Engineer: The target is an HPr domain-containing protein from Alphaproteobacteria: MSEQTATASAKIINKLGLHIRPSRHFSSLVRSWDAIVTVRNQDRMAAGDSQLDLLMLLANEGTVLEISATGPQAREAVDSLVKLIEDRFGERE

The starting binder is a 125-residue nanobody: EVQLLESGGGEVQPGGSLRLSCAASGFTVSEDLMSWYRQAPGKQREWVSTIALDGLTQYAESVKGRFTISRDNAKNTLYLQMSSLRAEDTAVYYCAKTDVDDDSPRRRGRGPDYWGQGTLVTVKP

A model of the two together, with the target as the first chain:
Amino acid sequence: MSEQTATASAKIINKLGLHIRPSRHFSSLVRSWDAIVTVRNQDRMAAGDSQLDLLMLLANEGTVLEISATGPQAREAVDSLVKLIEDRFGERE
Amino acid sequence: EVQLLESGGGEVQPGGSLRLSCAASGFTVSEDLMSWYRQAPGKQREWVSTIALDGLTQYAESVKGRFTISRDNAKNTLYLQMSSLRAEDTAVYYCAKTDVDDDSPRRRGRGPDYWGQGTLVTVKP
Repeated sequence: MSEQTATASAKIINKLGLHIRPSRHFSSLVRSWDAIVTVRNQDRMAAGDSQLDLLMLLANEGTVLEISATGPQAREAVDSLVKLIEDRFGERE
Repeated sequence: EVQLLESGGGEVQPGGSLRLSCAASGFTVSEDLMSWYRQAPGKQREWVSTIALDGLTQYAESVKGRFTISRDNAKNTLYLQMSSLRAEDTAVYYCAKTDVDDDSPRRRGRGPDYWGQGTLVTVKP
């Protein structure tokens, strides 16, 4: 039970993509969970808890991110991150 | 100095309702991630609900549809409205904060950075 694995894909749908504010929100949400999160955009990898790593994914509108997590709250982490993306990171567009 | 002060706990009958409050000081509740956790006697602390910066709410499956997390930015207060309470909801409930502006060296996420003292909710058998 202490080592769970979860994965999901989510498409970026906000116009500005994974820029400074979304990346800050994403990394902060990751840190709230007891899990290690990795995010992939094709051959680019990011530690989910790092705003800088996330910015370097260069994930624009339309990009499909692969999100994986390991840890006691892996499912909660992945599910919350997918919902954040689907909510356009709280942006109107 | 960050402080989180829970209140609103008490005894209720099954099916009853309670509203928990968490008065925050030392930060603004809308600028950080706020969560509720609970711990029943003899069990590990478990996540209940989170409200994100943009107001997106999330719930543990065991409370979905019965509990509502919200915040009042003018009062700098986090709430948990609980309804249809069951005996299994008996626990100490904790308000928790996760920093958004954490520039510490990278770490595995370990959950919230700050915790309140807790408020006891007892649902009578």

Where do they meet?

Analyst: Mostly along two target helices, one carrying R24 to S32 and the other E76 to D87, plus the adjoining loops. The binder's CDR2 reaches both helices, CDR1 touches the first, and CDR3 meets the first and the loop after it. Numbering is sequential along each chain, not an antibody scheme. All structures and binding effects here come from computation, not measurement.

Engineer: Binder P112, in CDR3, only grazes target S32. Does P112N leave the target bound more firmly?

Analyst: No, far less firmly, by prediction. The mutant has no reliable modelled pose. So faint a contact hardly explains that, but proline restricts the backbone and may hold the loop in shape.

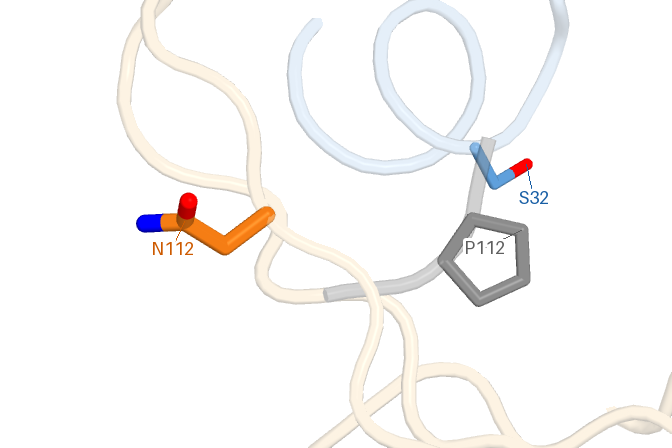
P112N near target S32, laid onto the earlier pose, with the old side chain gray, the new one orange and target residues blue. Dashes in these pictures mark polar contacts in a single prediction; a bond that most other predictions lack is treated as absent in the text.

Engineer: In CDR2, L53 rests against target H25. Is L53G a favourable swap?

Analyst: No, it is predicted to be highly unfavourable, and the binder cannot be placed with confidence. Glycine removes the side chain that covers the histidine ring and loosens the backbone; either effect could be responsible.

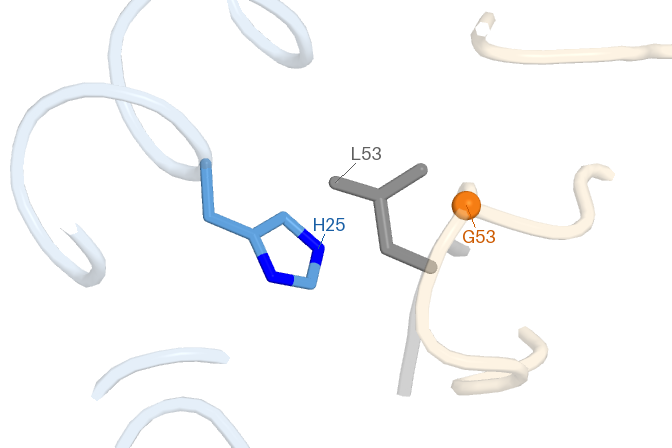
L53G beside target H25.

Engineer: Q58, also in CDR2, lies against target S80 and K83 and hydrogen-bonds to the S80 backbone. Which way does affinity move with Q58F?

Analyst: Sharply upward, in the prediction. Phenylalanine gives up the hydrogen bond, keeps the packing on both residues and reaches target L29. A large nonpolar ring bridging the two helices probably offers more than the polar bond does. This mutant becomes the parent sequence.

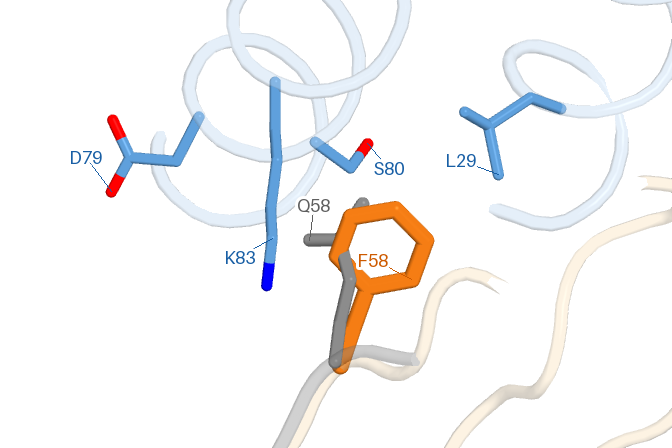
Q58F with target L29, D79, S80 and K83.

Engineer: With F58 now touching target L29, S80 and K83, would F58E help or hurt?

Analyst: It is predicted to hurt badly, leaving no dependable pose. Glutamate might seem a partner for target K83, but it likely sacrifices the ring's packing and puts a charge beside nonpolar L29. F58 stays.

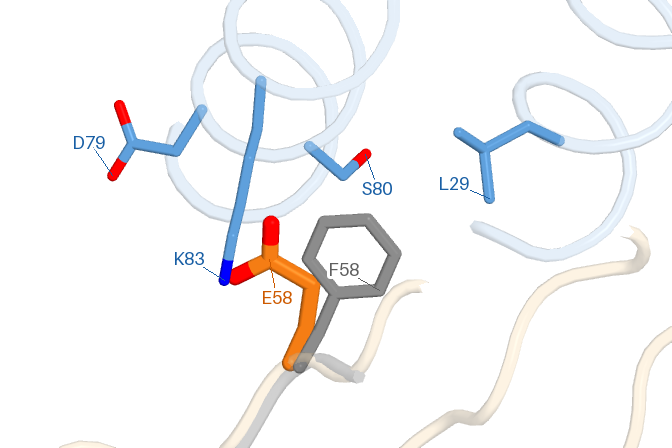
F58E with target L29, D79, S80 and K83.

Engineer: G111 in CDR3 brushes target R31, S32 and W33. Does G111Q grip more firmly than the parent sequence?

Analyst: No, the modelled grip is far weaker. Glutamine finds no stable contact, binder T98 loses target R31, and binder D54 loses its hydrogen bond to target G90. The loop may need glycine's small size or unusual backbone angles here.

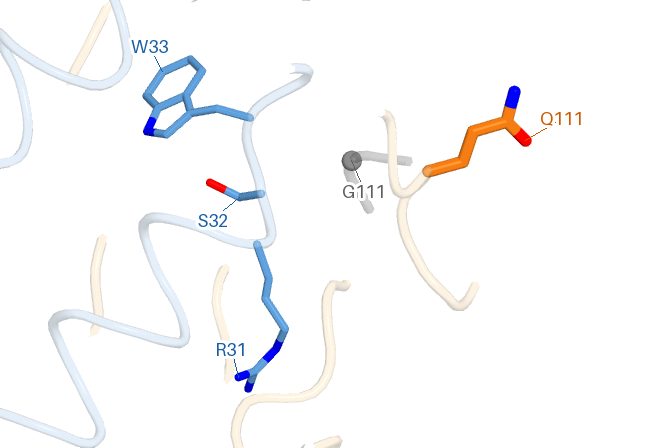
G111Q near target R31, S32 and W33.

Engineer: A52 in CDR2 just reaches target H25. Is A52I favourable for binding?

Analyst: Yes, the prediction is favourable. Isoleucine lightly touches target L29 and L84, while binder L33 trades target S28 for S32. The larger side chain may fill nonpolar space by the two leucines, though such light contacts make that tentative. A52I joins Q58F in the parent sequence.

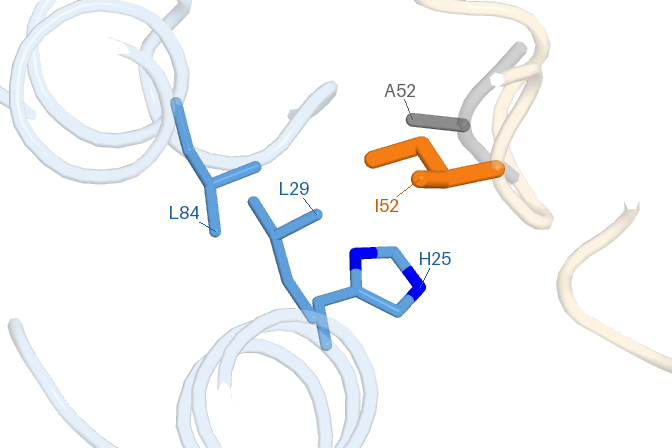
A52I with target H25, L29 and L84.

Engineer: D103 in CDR3 skims target R31 and D49. Where does affinity go with D103T?

Analyst: Nowhere much; predicted affinity stays put. Threonine has no lasting contact, and binder L56 slips off target K83 and L84 as binder D54 moves from the like-charged target D87. The aspartate at 103 seems dispensable, but the swap is not kept.

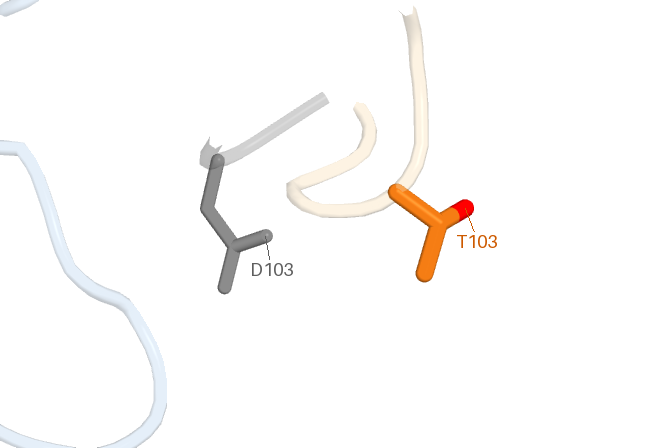
D103T, with the old binder laid onto the new pose.

Engineer: L33 in CDR1 sits on target L29 and S32. Would L33I help or hurt?

Analyst: Neither, really, as computed. Isoleucine keeps both contacts and adds target S28, so an extra contact need not bring a gain. The two isomers probably cover this patch about equally well, and L33 remains.

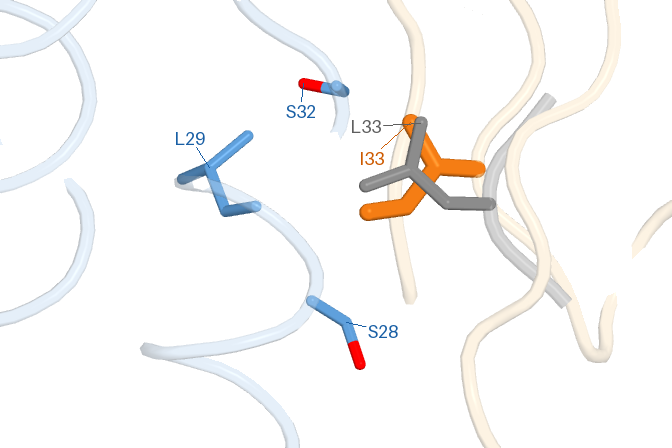
L33I against target S28, L29 and S32.

Engineer: The backbone of D102, in CDR3, hydrogen-bonds to target R31. Is the target held more firmly with D102E?

Analyst: No, about as firmly, by prediction. The longer glutamate bonds to the backbone of target Q51 instead, which looks like an even exchange. The parent sequence is unchanged.

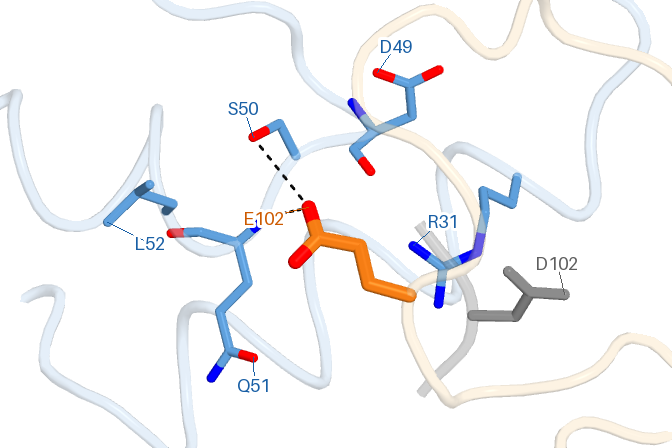
D102E with target R31 and D49 through L52.

Engineer: In the current parent sequence, F58 leans on target S80 and K83. Is F58V a favourable change?

Analyst: No, it is predicted to be unfavourable. Valine keeps only S80, and gains elsewhere, including binder I52 settling onto target L29, do not compensate. Being nonpolar is apparently not enough; this position seems to need the ring's reach too.

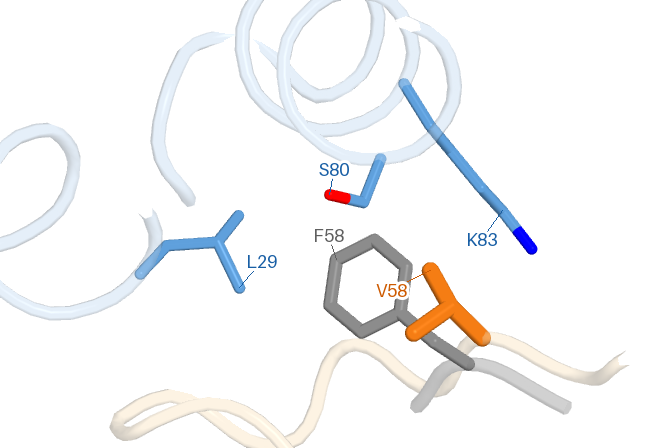
F58V with target L29, S80 and K83.

Engineer: D54 in CDR2 contacts target H25 and G90, hydrogen-bonds to the G90 backbone and sits near negatively charged target D87. Which direction does affinity take with D54G?

Analyst: The computed affinity holds about level. Glycine makes no consistent contact, and binder L56 loses target K83. Relief from charge repulsion may cancel the lost packing and hydrogen bond. The swap is not adopted.

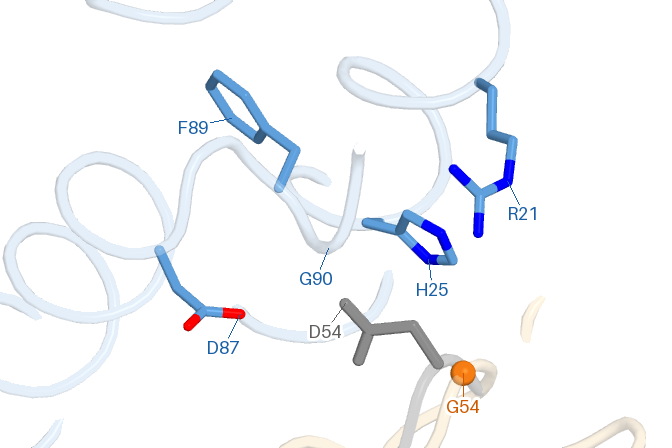
D54G with target R21, H25, D87, F89 and G90.

Engineer: T98 in CDR3 presses on target R31 and S32. Would T98W help or hurt the interaction?

Analyst: Neither, in the prediction, although the pose shifts. Tryptophan keeps only S32. Binder E31 and D103 gain salt bridges to target R21 and R31 respectively, and binder L53 reaches target F89. Meanwhile binder W47 and L56 lose target E76 and K83. The bulk seems to rearrange the interface without improving it, so T98 stays.

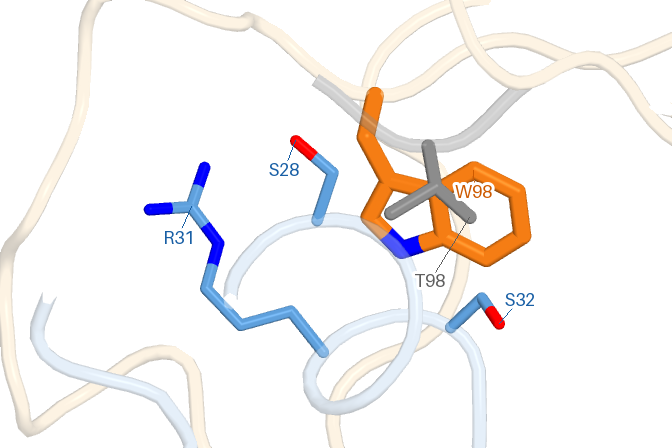
T98W beside target S28, R31 and S32.

Engineer: T57 in CDR2 hydrogen-bonds through its backbone to target K83. Does T57K make binding firmer?

Analyst: No, it is expected to be about as firm. Lysine keeps the same bond, which plausibly depends little on the side chain. Nearby, binder D54 gains a hydrogen bond to target H25, and binder L56 loses target K83. The parent sequence keeps T57.

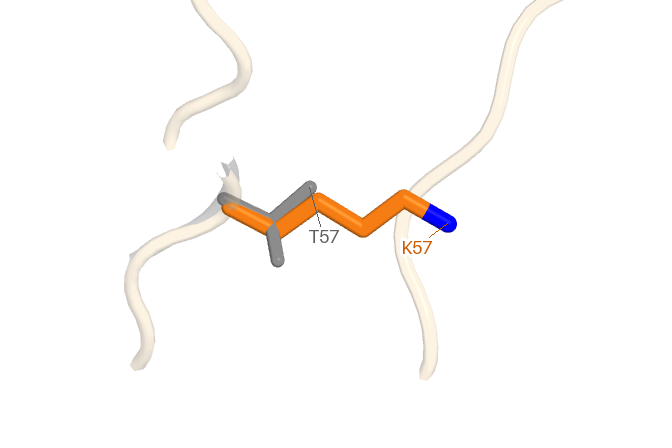
T57K in the binder.

Engineer: G109 in CDR3 makes glancing contact with target W33, D34, A35 and D49. Is G109Q favourable?

Analyst: It is predicted to be neutral. Glutamine only brushes target R31, while neighbouring binder R110 settles against target D34, A35 and I36. This stretch seems able to readjust at little cost or benefit, and the swap is left out.

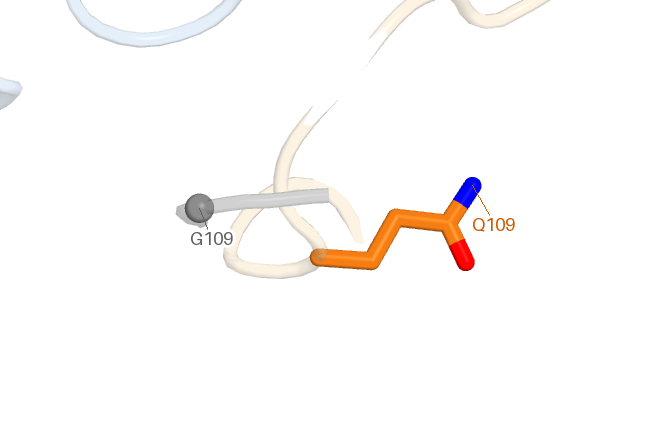
G109Q, with the old binder laid onto the new pose.

Engineer: Binder D54 still touches target H25 and G90, bonded to the G90 backbone and close to D87. Which way does affinity move with D54T?

Analyst: Upward, by prediction. Threonine loses the hydrogen bond but still packs against H25 and G90, with no negative charge facing D87. Glycine also removes the charge and gains nothing, so the benefit probably needs both neutrality and packing. D54T enters the parent sequence.

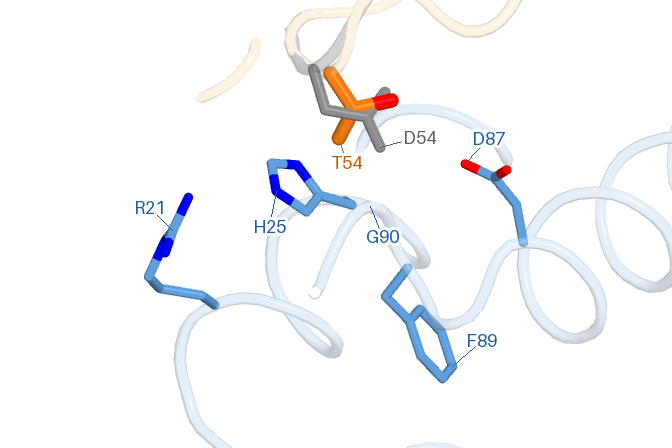
D54T with target R21, H25, D87, F89 and G90.

Engineer: Binder G109 now shares a backbone-to-backbone hydrogen bond with target A35. Would G109L help or hurt?

Analyst: Neither, as modelled. Leucine has no persistent target contact, which suggests that the bond contributes little. As with glutamine, a side chain is tolerated here, but G109 remains.

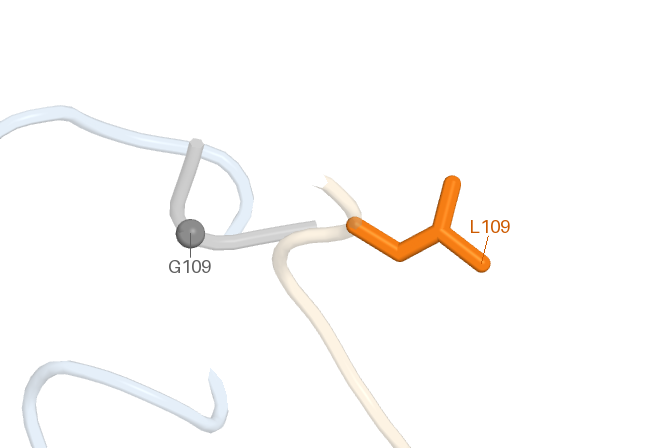
G109L, with the old binder laid onto the new pose.

Engineer: Next along CDR3, R110 lightly touches target R31, W33 and D34. Does R110T hold the target more firmly?

Analyst: No, the predicted hold is much the same. Threonine still grazes R31 and W33, and binder V100 loses its backbone hydrogen bond to R31. Arginine's charge seems to add little, despite target D34 nearby. The parent sequence stands.

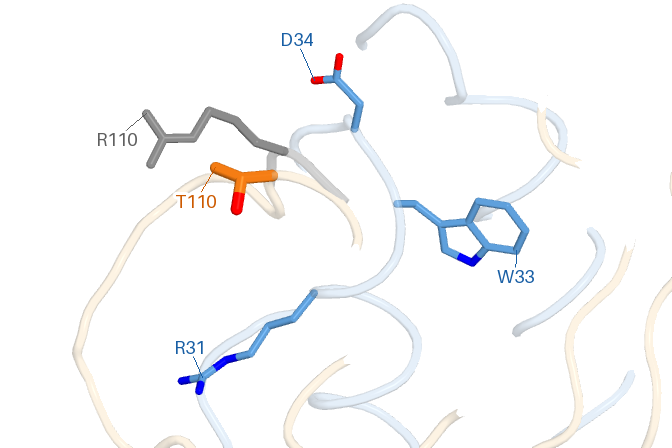
R110T near target R31, W33 and D34.

Engineer: L56 in CDR2 nestles against target K83, L84 and D87. Is L56H a favourable swap?

Analyst: No, the computed effect is unfavourable. Histidine keeps L84 and D87 and even hydrogen-bonds to D87, but loses K83. Binder T54 also loses target G90, and binder G109 its bond to target A35. Several neutral mutants lose the K83 contact too, so the likelier cause is a polar ring fitting poorly by L84 and disturbing other contacts.

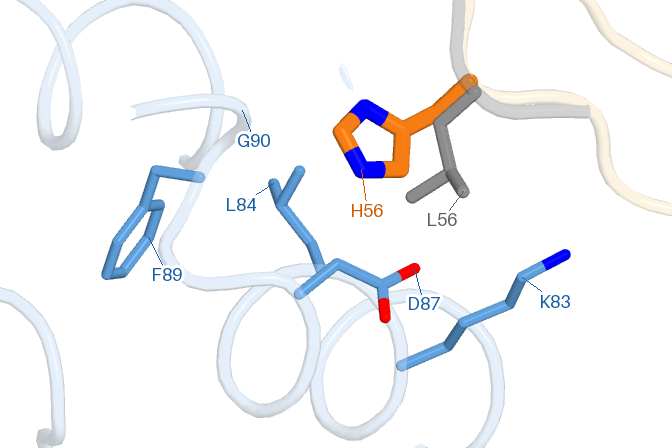
L56H with target K83, L84, D87, F89 and G90.

Engineer: Which design comes out best overall?

Analyst: The one carrying A52I/D54T/Q58F, all in CDR2. It is predicted to bind far better than the start, with a confidently modelled interface. Its sequence is: EVQLLESGGGEVQPGGSLRLSCAASGFTVSEDLMSWYRQAPGKQREWVSTIILTGLTFYAESVKGRFTISRDNAKNTLYLQMSSLRAEDTAVYYCAKTDVDDDSPRRRGRGPDYWGQGTLVTVKP

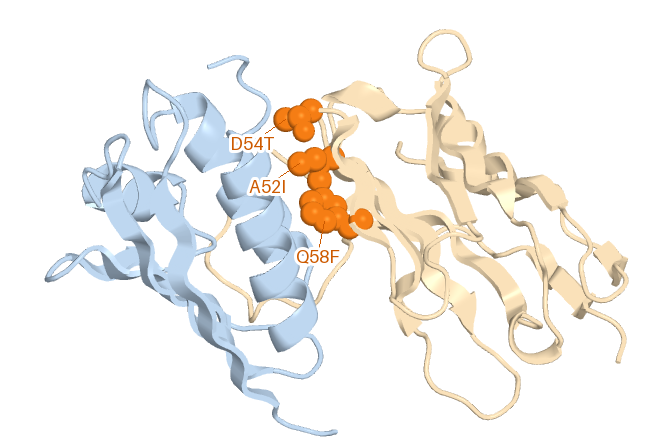
The whole final complex, target pale blue and binder pale orange, with the side chains changed by A52I/D54T/Q58F as orange spheres.

Engineer: So what does this target want from a binder?

Analyst: The predictions favour a largely nonpolar CDR2 across the two helices. That means a large ring at binder 58 against target L29, S80 and K83, isoleucine at 52 near target L29 and L84, and leucines at 53 and 56 on target H25 and L84 respectively. At 54 they favour a small, uncharged side chain that still reaches target H25 and G90.

Around that core, binder 33 accepts leucine or isoleucine. Binder W47, V100 and D101 also make contacts, the last a salt bridge with target R24, but no mutant tests them. The swaps tried at 57, 98, 102, 103, 109 and 110 make little predicted difference.

The predictions argue against an acidic or short side chain at 58, glycine at 53, and trading leucine at 56 for histidine's hydrogen bond. They also favour keeping binder G111 and P112, which scarcely touch the target but probably shape CDR3.